Designing an antibody Fv against a Spirochaetota DUF4314 domain

A leucine on one of the target's strands sits at the heart of this site, a greasy spot among histidines and acidic residues. The target is a DUF4314 domain-containing protein from Spirochaetota, possibly just one domain of it, and the binder is an antibody Fv. Nothing here is measured: every structure and every effect is a prediction.

Target: MDYECDSTLAELKKRFPAGALVELVKMEDGDSPPMGAKGEVLHVDALGTVHVLWETGSTLGIIPSVDEIRLVSEAQGGGNG

Starting design: VH: QVQLVQSGAEVKKPGSSVKVSCKASGGSFSSLVISWVRQAPGQGLEWMGWIIPIFGTANYAQKFQGRVIITADESSNTAYMELNSLKSEDTAVYYCAKDLLFEASPSSRRYVSALGIWGQGTMVTVSS VL: DIVLTQTPLSLPVSLGDQASISCRSSQSAVNSDGNTYFHWYLQKPGQSPKLLIYKISNRASGVPDRFSGSGSGTDFTLKISRVEAEDLGVYFCSQSTSNLPHTFGAGTKLELK

A model of the two together, with the target as the first chain:
């Protein structure tokens, strides 16, 4: 799985710790960074929103049930062989 | 607490370039965003651009696009702003500032950015 | 592009006066979550600017409670309940968006009569 809508907050925090590098895969917001933008995780809040500082300067957060990100290491080695 | 220390004042001729340094100390390098802001004598503040050192990416205000180059050296915690093709209108105090990020609200998917920590400023005088 | 208009540009006061500074945005600086990202900075004579108020009404660390910020939509206000000598200087309103341009008002100089 390239990404999951994790069922627990603890699992989201484990996968997306502060400092983790991510890539934007899907977001439906008009203020969205471009797809493929790189970002750094700031933290995962109590509602499960993954807050990201995007390379564009945006801080628009990820709602895992509707948006999609992948860890940069997963994007490079995530079974694409 | 993060402190920003800038290089000293400079006097330049029109058509030349200036490179101002901004050294950060006492703070985490990750999530550091450095903005550059200038203030002409007797005038207000004008944002020039920013850099996110971990990505090495800079963005510039449209007015300065093509004349300003903002860079960072992570190993020395130093950001640089280079302004080219100087004109007398570029005479100003140049500040670096660290963006501080705050949650917009408990339910918000955004952070708010404000310029929380400022360097002491570098006077650049452009005269013939 | 968002233009911030400050009024007044100069505000002469006596120490102990109440002071009020207004900032108007040319358009609502509301993002998709309904929040407005307005800030106030103080630049004392001979000094760098300092963050005073962020997110409309939150005081930055070390800022006395005589400073208060308020506003909504396009109209924002900074109030000083009793002006002290250390409050003299130029006040700038500012806004930021999710794409990080910082725009500033032209400034309001708070000065002694």
């Amino acid at each position: 799985m390239d990404y999951e809508c994790d069922s627990t907050l603890a699992e989201l925090k484990k996968r997306f710790p502060a400092g983790a590098l991510v890539e934007l895969v899907k977001m439906e917001d008009g203020d969205s960074p471009p797809m493929g933008a790189k970002g750094e995780v700031l933290h995962v809040d109590a509602l499960g929103t993954v807050h990201v500082l995007w390379e564009t300067g945006s801080t628009l957060g990820i709602i895992p049930s509707v948006d999609e990100i992948r860890l940069v290491s997963e994007a490079q080695g995530g079974g694409n062989g | 607490q993060v402190q920003l220390v800038q290089s000293g004042a400079e006097v330049k001729k029109p058509g030349s370039s200036v490179k101002v340094s901004c050294k950060a100390s006492g703070g985490s390098f990750s999530s550091l965003v450095i903005s550059w802001v200038r203030q002409a004598p007797g005038q207000g503040l004008e944002w020039m651009g920013w850099i996110i050192p971990i990505f090495g990416t800079a963005n510039y205000a449209q007015k300065f696009q093509g004349r300003v180059i903002i860079t960072a050296d992570e190993s020395s915690n130093t950001a640089y702003m280079e302004l080219n093709s100087l004109k007398s209108e570029d005479t100003a105090v140049y500040y670096c500032a660290k963006d501080l990020l705050f949650e917009a609200s408990p339910s918000s998917r955004r952070y708010v950015s404000a310029l929380g920590i400022w360097g002491q400023g570098t006077m650049v005088t452009v005269s013939s | 592009d968002i233009v911030l208009t400050q009024t007044p540009l100069s505000l002469p006061v006596s120490l102990g006066d109440q002071a009020s500074i207004s900032c108007r945005s040319s358009q609502s600086a509301v993002n998709s979550d309904g929040n407005t990202y307005f800030h106030w900075y103080l630049q004392k004579p001979g000094q760098s600017p300092k963050l005073l108020i962020y997110k409309i009404s939150n005081r930055a660390s070390g800022v006395p409670d005589r400073f208060s910020g308020s506003g909504s939509g396009t109209d924002f206000t900074l109030k000083i309940s009793r002006v002290e000598a250390e409050d003299l200087g130029v006040y700038f309103c500012s806004q930021s968006t999710s794409n990080l341009p910082h725009t500033f008002g032209a400034g309001t100089k708070l000065e002694l009569k």

Numbering is sequential along each chain. Binder residues carry VH or VL, and unprefixed residues belong to the target. At the start, VH Val33, VH Ile52 and VH Leu101 surround the central Leu53. CDR-H2 lies along Glu55, while CDR-H3 reaches across His43 to the loop around Leu60.

The first step combines VH R110Y in CDR-H3 with VL S32E in CDR-L1, and the variant is predicted to associate more readily than the starting design. VH Arg110 forms a salt bridge with Asp31 and touches Leu60, whereas the tyrosine keeps only the Leu60 contact. VL Glu32 brings a like charge near Asp31, and VH Ser31 loses its backbone hydrogen bond to Glu40. An aromatic ring may suit Leu60, but these contacts hardly explain a gain. Both mutations are carried forward.

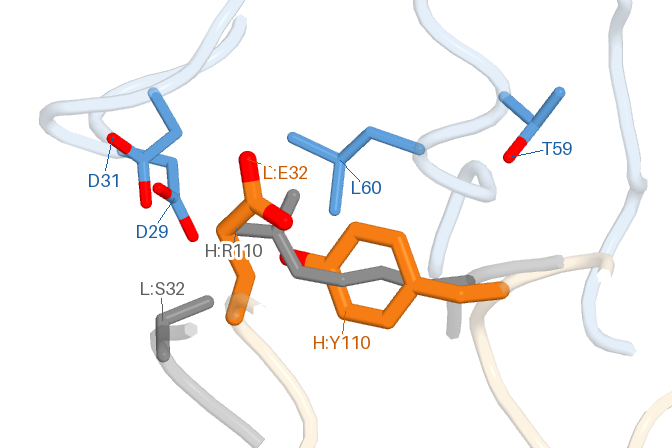
VH R110Y and VL S32E near Asp29, Asp31, Thr59 and Leu60, with old side chains gray, new ones orange and target residues blue. Here and below, any dashes link polar atoms that lie close in one sampled model; the text counts only contacts that most of the models share.

Next come VL E32S and VL N99G, which the model says weaken the interface. The serine replaces the repulsion at Asp31 with a hydrogen bond, which looks helpful. In CDR-L3, however, glycine gives up the asparagine's faint contact with Gly57 and Ser58, and VH Leu101 leaves Leu42. A looser loop may be the cost. Neither mutation is kept.

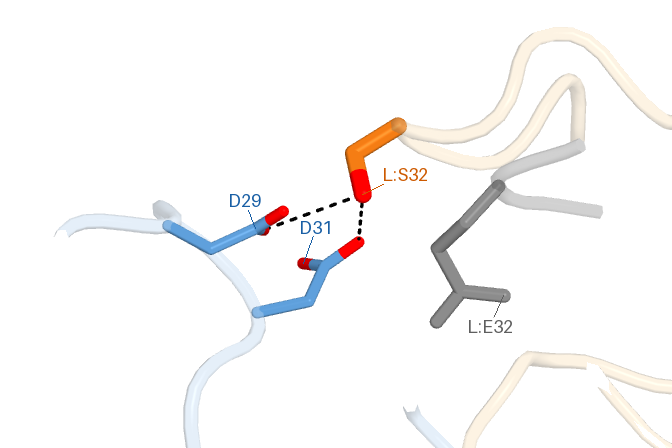
VL E32S beside Asp29 and Asp31.

Relative to the best design so far, VH F55V with VH Y111W seems to strongly disfavor complex formation. VH Phe55, in CDR-H2, covers Leu21, Lys38, Gly39 and Glu55. VH Tyr111, in CDR-H3, rests against Leu42, His51 and Thr59. The variant cannot be placed reliably, so its contacts are unknown. Valine may be too short, or tryptophan too bulky, and the pair is dropped.

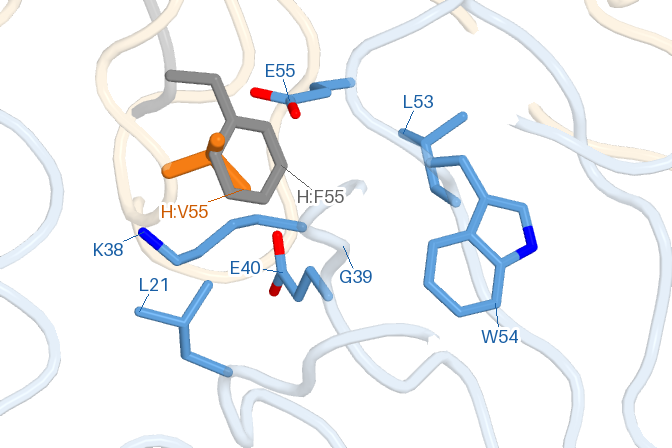
VH F55V with Leu21, Lys38, Gly39 and Glu55.

If VH S31Q and VH F55L are made, binding is likely to be much poorer. In CDR-H1, the glutamine reaches Leu42 and bonds to Glu40 through its backbone, in place of the serine's hydrogen bond. The leucine retains Gly39 and Glu55 but loses Leu21 and Lys38, and VH Thr57 loses its bond to the Glu55 backbone. This shallow patch probably wants a broad, flat ring. Both are set aside.

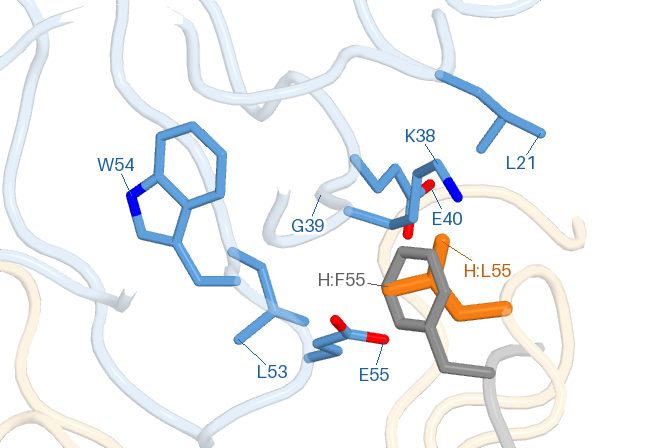
VH F55L with Leu21, Lys38, Gly39 and Glu55.

For predicted binding, VH R109M with VH Y110L is highly detrimental. VH Arg109 forms salt bridges with Asp29 and Asp67, hydrogen bonds to the Gly61 backbone, and lies against Leu60 and Ile63. Methionine cannot supply the charge, and leucine removes the neighboring ring from Leu60. No dependable binding position emerges. The arginine is the likelier loss, though it is not tested alone. The pair is discarded.

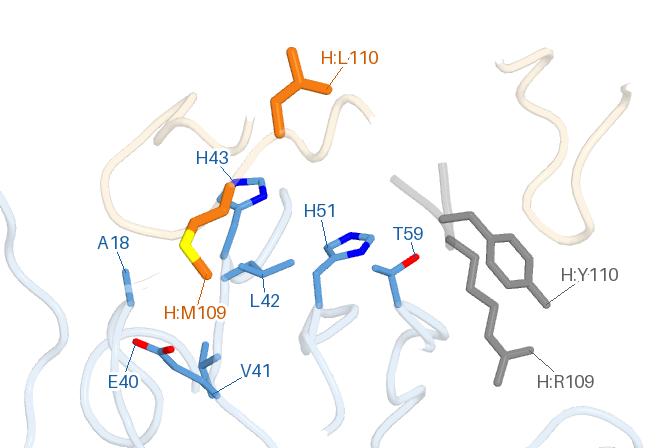
VH R109M and VH Y110L laid onto the earlier design's pose, with Glu40, Leu42, His43, His51 and Thr59.

The variant with VH L100E and VL E32S is predicted to associate more readily than the best design so far. VH position 100, in CDR-H3, makes no lasting target contact as either residue. The serine removes the like charge beside Asp31, which now accepts a hydrogen bond from VH Tyr110. VH Ser31 regains its backbone bond to Glu40, and VL Ser98 gains one to Thr59. Relieved repulsion is plausible, but E32S also appears in a poorer variant, so its partner mutation seems to matter. Both are kept.

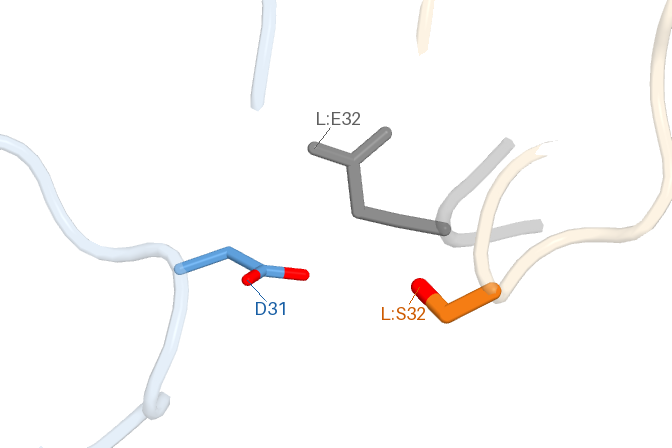
VL E32S beside Asp31.

The model says VH S31T with VH P106A greatly weakens the interface. The threonine leans on Glu40 without the serine's backbone hydrogen bond, and the alanine loses the proline's glancing contact with Leu47. Branching may crowd CDR-H1, or CDR-H3 may need proline's stiffness. Neither is retained.

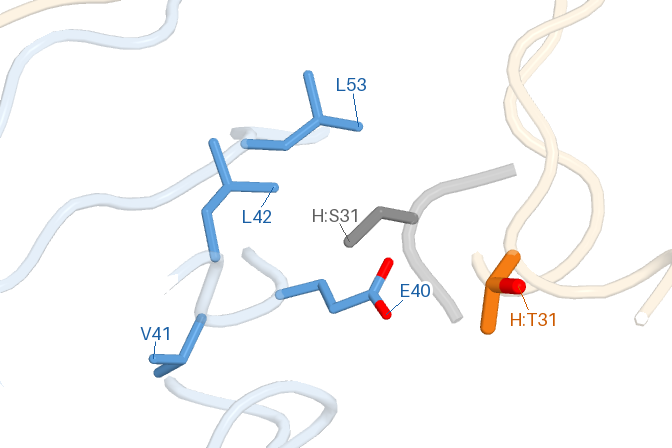
VH S31T with Glu40, Val41, Leu42 and Leu53.

VH S30R with VH L101I seems to disfavor complex formation heavily. Where the CDR-H1 serine only grazes the target, arginine gains a salt bridge with Glu40 and a hydrogen bond to the Gly19 backbone. But isoleucine touches only Leu53, where leucine also reaches Leu42, and VH Glu103 leaves His43. A new ion pair at the rim apparently does not make up for poorer central packing. The pair is dropped.

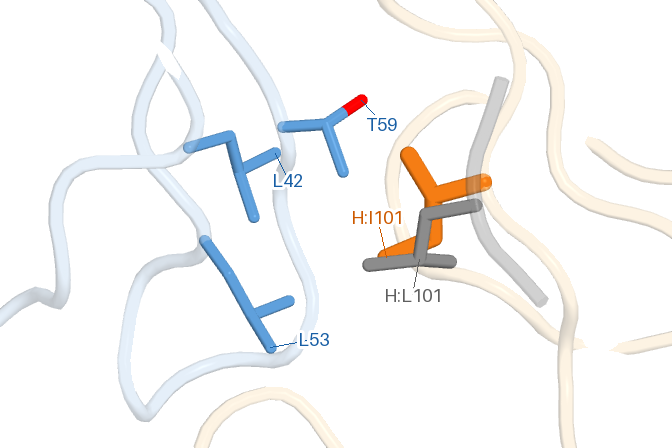
VH L101I with Leu42, Leu53 and Thr59.

With VH I52T and VL L100F, binding is likely to be far poorer. The threonine stays against Glu55 and bonds to its backbone, but gives up the isoleucine's contact with Leu53. In CDR-L3, the phenylalanine fails to keep the leucine's contact with Gly57. New hydrogen bonds form nearby, yet they seem a poor trade for nonpolar contact. Both are set aside.

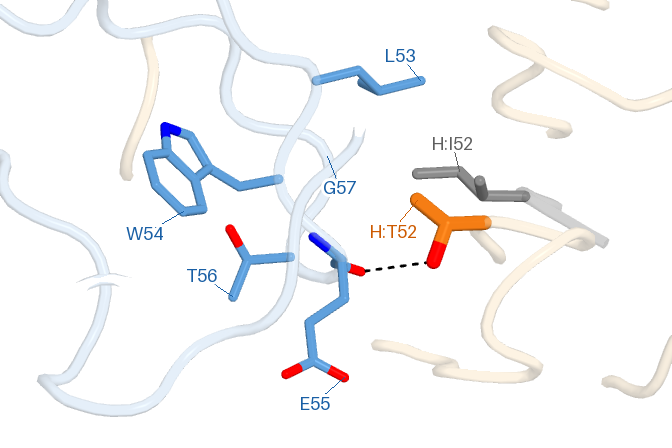
VH I52T with Leu53, Glu55, Thr56 and Gly57.

VH F55S with VH Y111R is strongly detrimental to modelled binding. Serine removes the ring over Leu21 and Lys38. Arginine replaces a tyrosine that hydrogen bonds to His43, bringing charge toward Leu42 and His51. No trustworthy complex is obtained, so either could be responsible, and neither is kept.

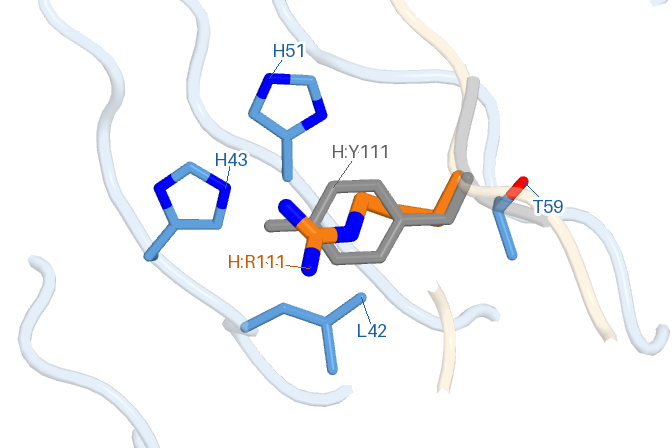
VH Y111R with Leu42, His43, His51 and Thr59.

VL N31D in CDR-L1 and VL P101N in CDR-L3 give a variant expected to associate more readily than the best design so far. Neither position touches the target consistently, before or after. The contacts offer no explanation, though an indirect effect on loop shape is possible. Both are carried forward.

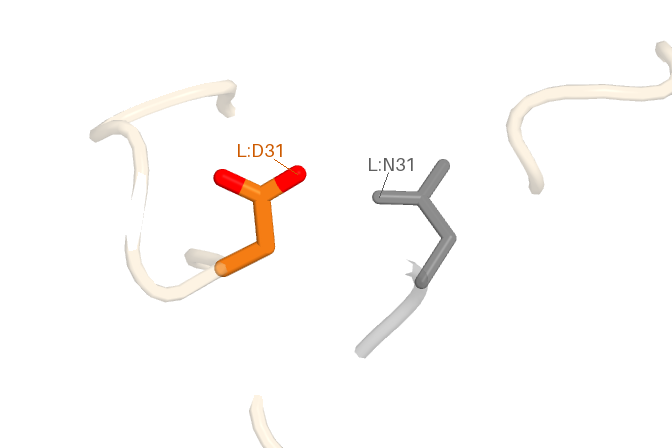
VL N31D, with the old binder laid onto the new pose and no target residue close enough to draw.

According to the model, VH T57S with VH E100G weakens the interface substantially. Serine preserves the hydrogen bond to the Glu55 backbone but, lacking threonine's methyl, no longer nestles against that residue. Position 100 of VH still makes no contact, yet VH Leu101 leaves Leu53 and VH Glu103 leaves His43. Glycine may let CDR-H3 slip. The pair is discarded.

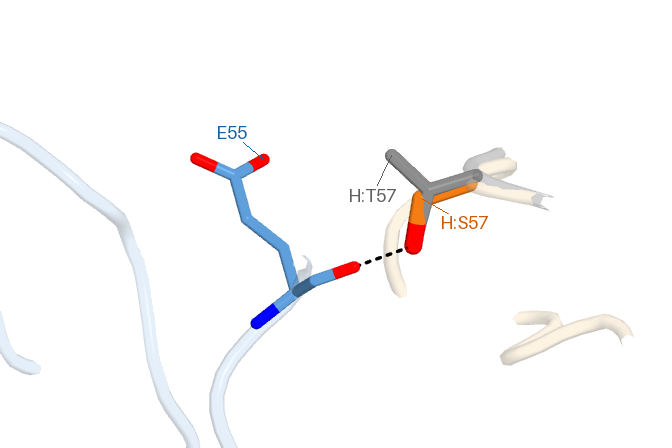
VH T57S beside Glu55.

VH I52W with VH L101W seems to work strongly against complex formation. VH Trp52 extends the isoleucine's contacts to Gly39, Glu40 and Trp54. Meanwhile VH Trp101 keeps Leu53 but loses Leu42, and the backbone bond from VH Ser31 to Glu40 disappears. The large rings probably disturb the fit despite touching more of the target. Neither is retained.

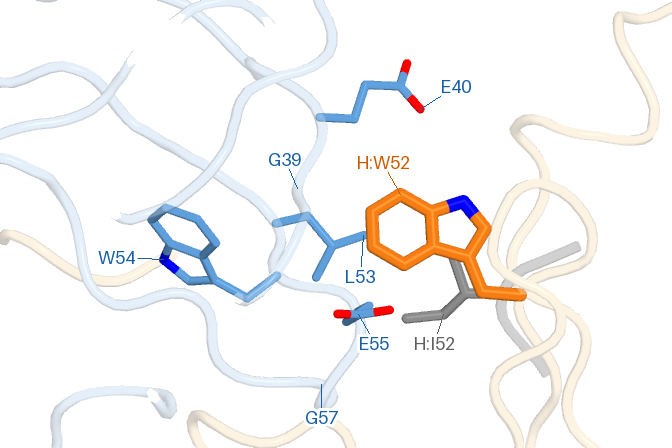
VH I52W with Gly39, Glu40, Leu53, Trp54 and Glu55.

If VH I52G and VH I54V are made, binding is likely to be much poorer. The valine settles against Leu21 and Glu40, which the isoleucine only skims. Glycine, however, abandons Leu53 and Glu55, while VH Trp50 loses Thr56 and VH Thr57 loses its bond to the Glu55 backbone. CDR-H2 appears to need the support of its central side chain. Both are dropped.

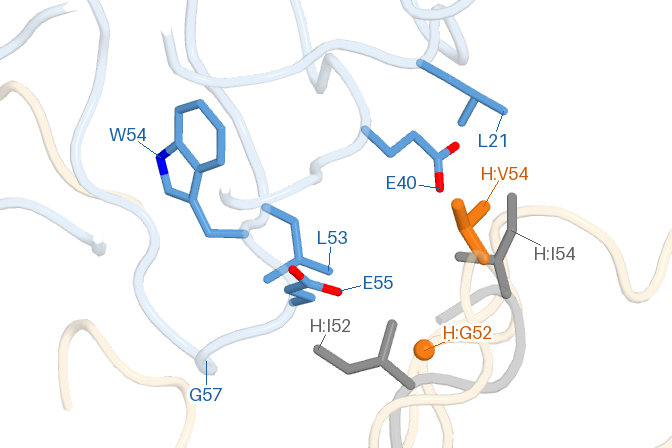
VH I54V and VH I52G with Leu21, Glu40, Leu53 and Glu55.

For predicted binding, VH S108P with VH Y111S is roughly neutral. The serine keeps the contact and backbone bond with Thr59 but loses the tyrosine's hold on Leu42, His43 and His51. VH Pro108 gains a backbone hydrogen bond to His51, which the former serine only brushes. Either proline compensates or the ring is dispensable, which casts more suspicion on VH position 55 in the earlier pairs. The best design so far stands.

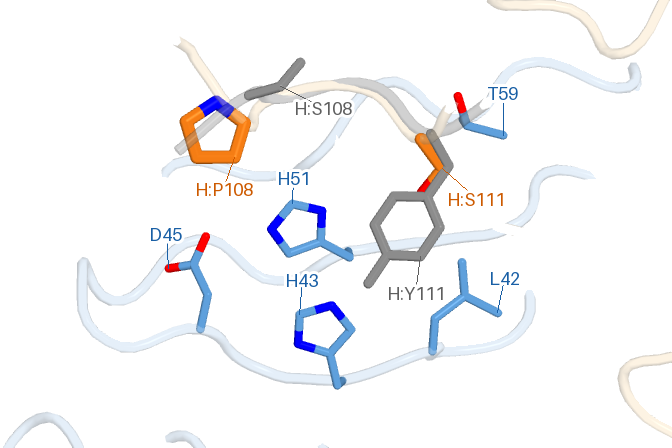
VH Y111S and VH S108P with Leu42, His43, His51 and Thr59.

The overall best design carries VH L100E, VH R110Y, VL N31D and VL P101N, with VL Ser32 restored. It is predicted to bind far better than the start, with a confidently modelled interface.

Final design: VH: QVQLVQSGAEVKKPGSSVKVSCKASGGSFSSLVISWVRQAPGQGLEWMGWIIPIFGTANYAQKFQGRVIITADESSNTAYMELNSLKSEDTAVYYCAKDELFEASPSSRYYVSALGIWGQGTMVTVSS VL: DIVLTQTPLSLPVSLGDQASISCRSSQSAVDSDGNTYFHWYLQKPGQSPKLLIYKISNRASGVPDRFSGSGSGTDFTLKISRVEAEDLGVYFCSQSTSNLNHTFGAGTKLELK

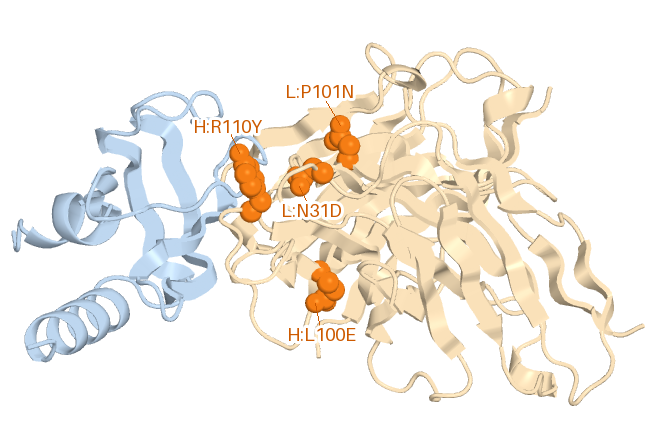
The final complex, with the target pale blue, the binder pale orange and side chains that differ from the start as orange spheres.

Because mutations come in pairs, the lessons for single positions are inferences. The predictions favor medium-sized aliphatic side chains around Leu53, with VH Ile52 also touching Glu55 and VH Leu101 spanning to Leu42. They favor a flat aromatic at VH 55 over Leu21 and Lys38, threonine at VH 57 against Glu55, and a small serine at VH 31 beside Glu40. On the acidic side, they favor arginine at VH 109 for Asp29 and Asp67, tyrosine at VH 110 for Leu60 and Asp31, and perhaps a neutral residue at VL 32. At VH 111, both tyrosine and serine with VH Pro108 keep the backbone bond to Thr59. The changes to avoid appear to be shrinking VH Phe55, shrinking or enlarging the side chains around Leu53, removing the charge of VH Arg109, putting glycine into the binding loops, and trading nonpolar contact for new polar bonds.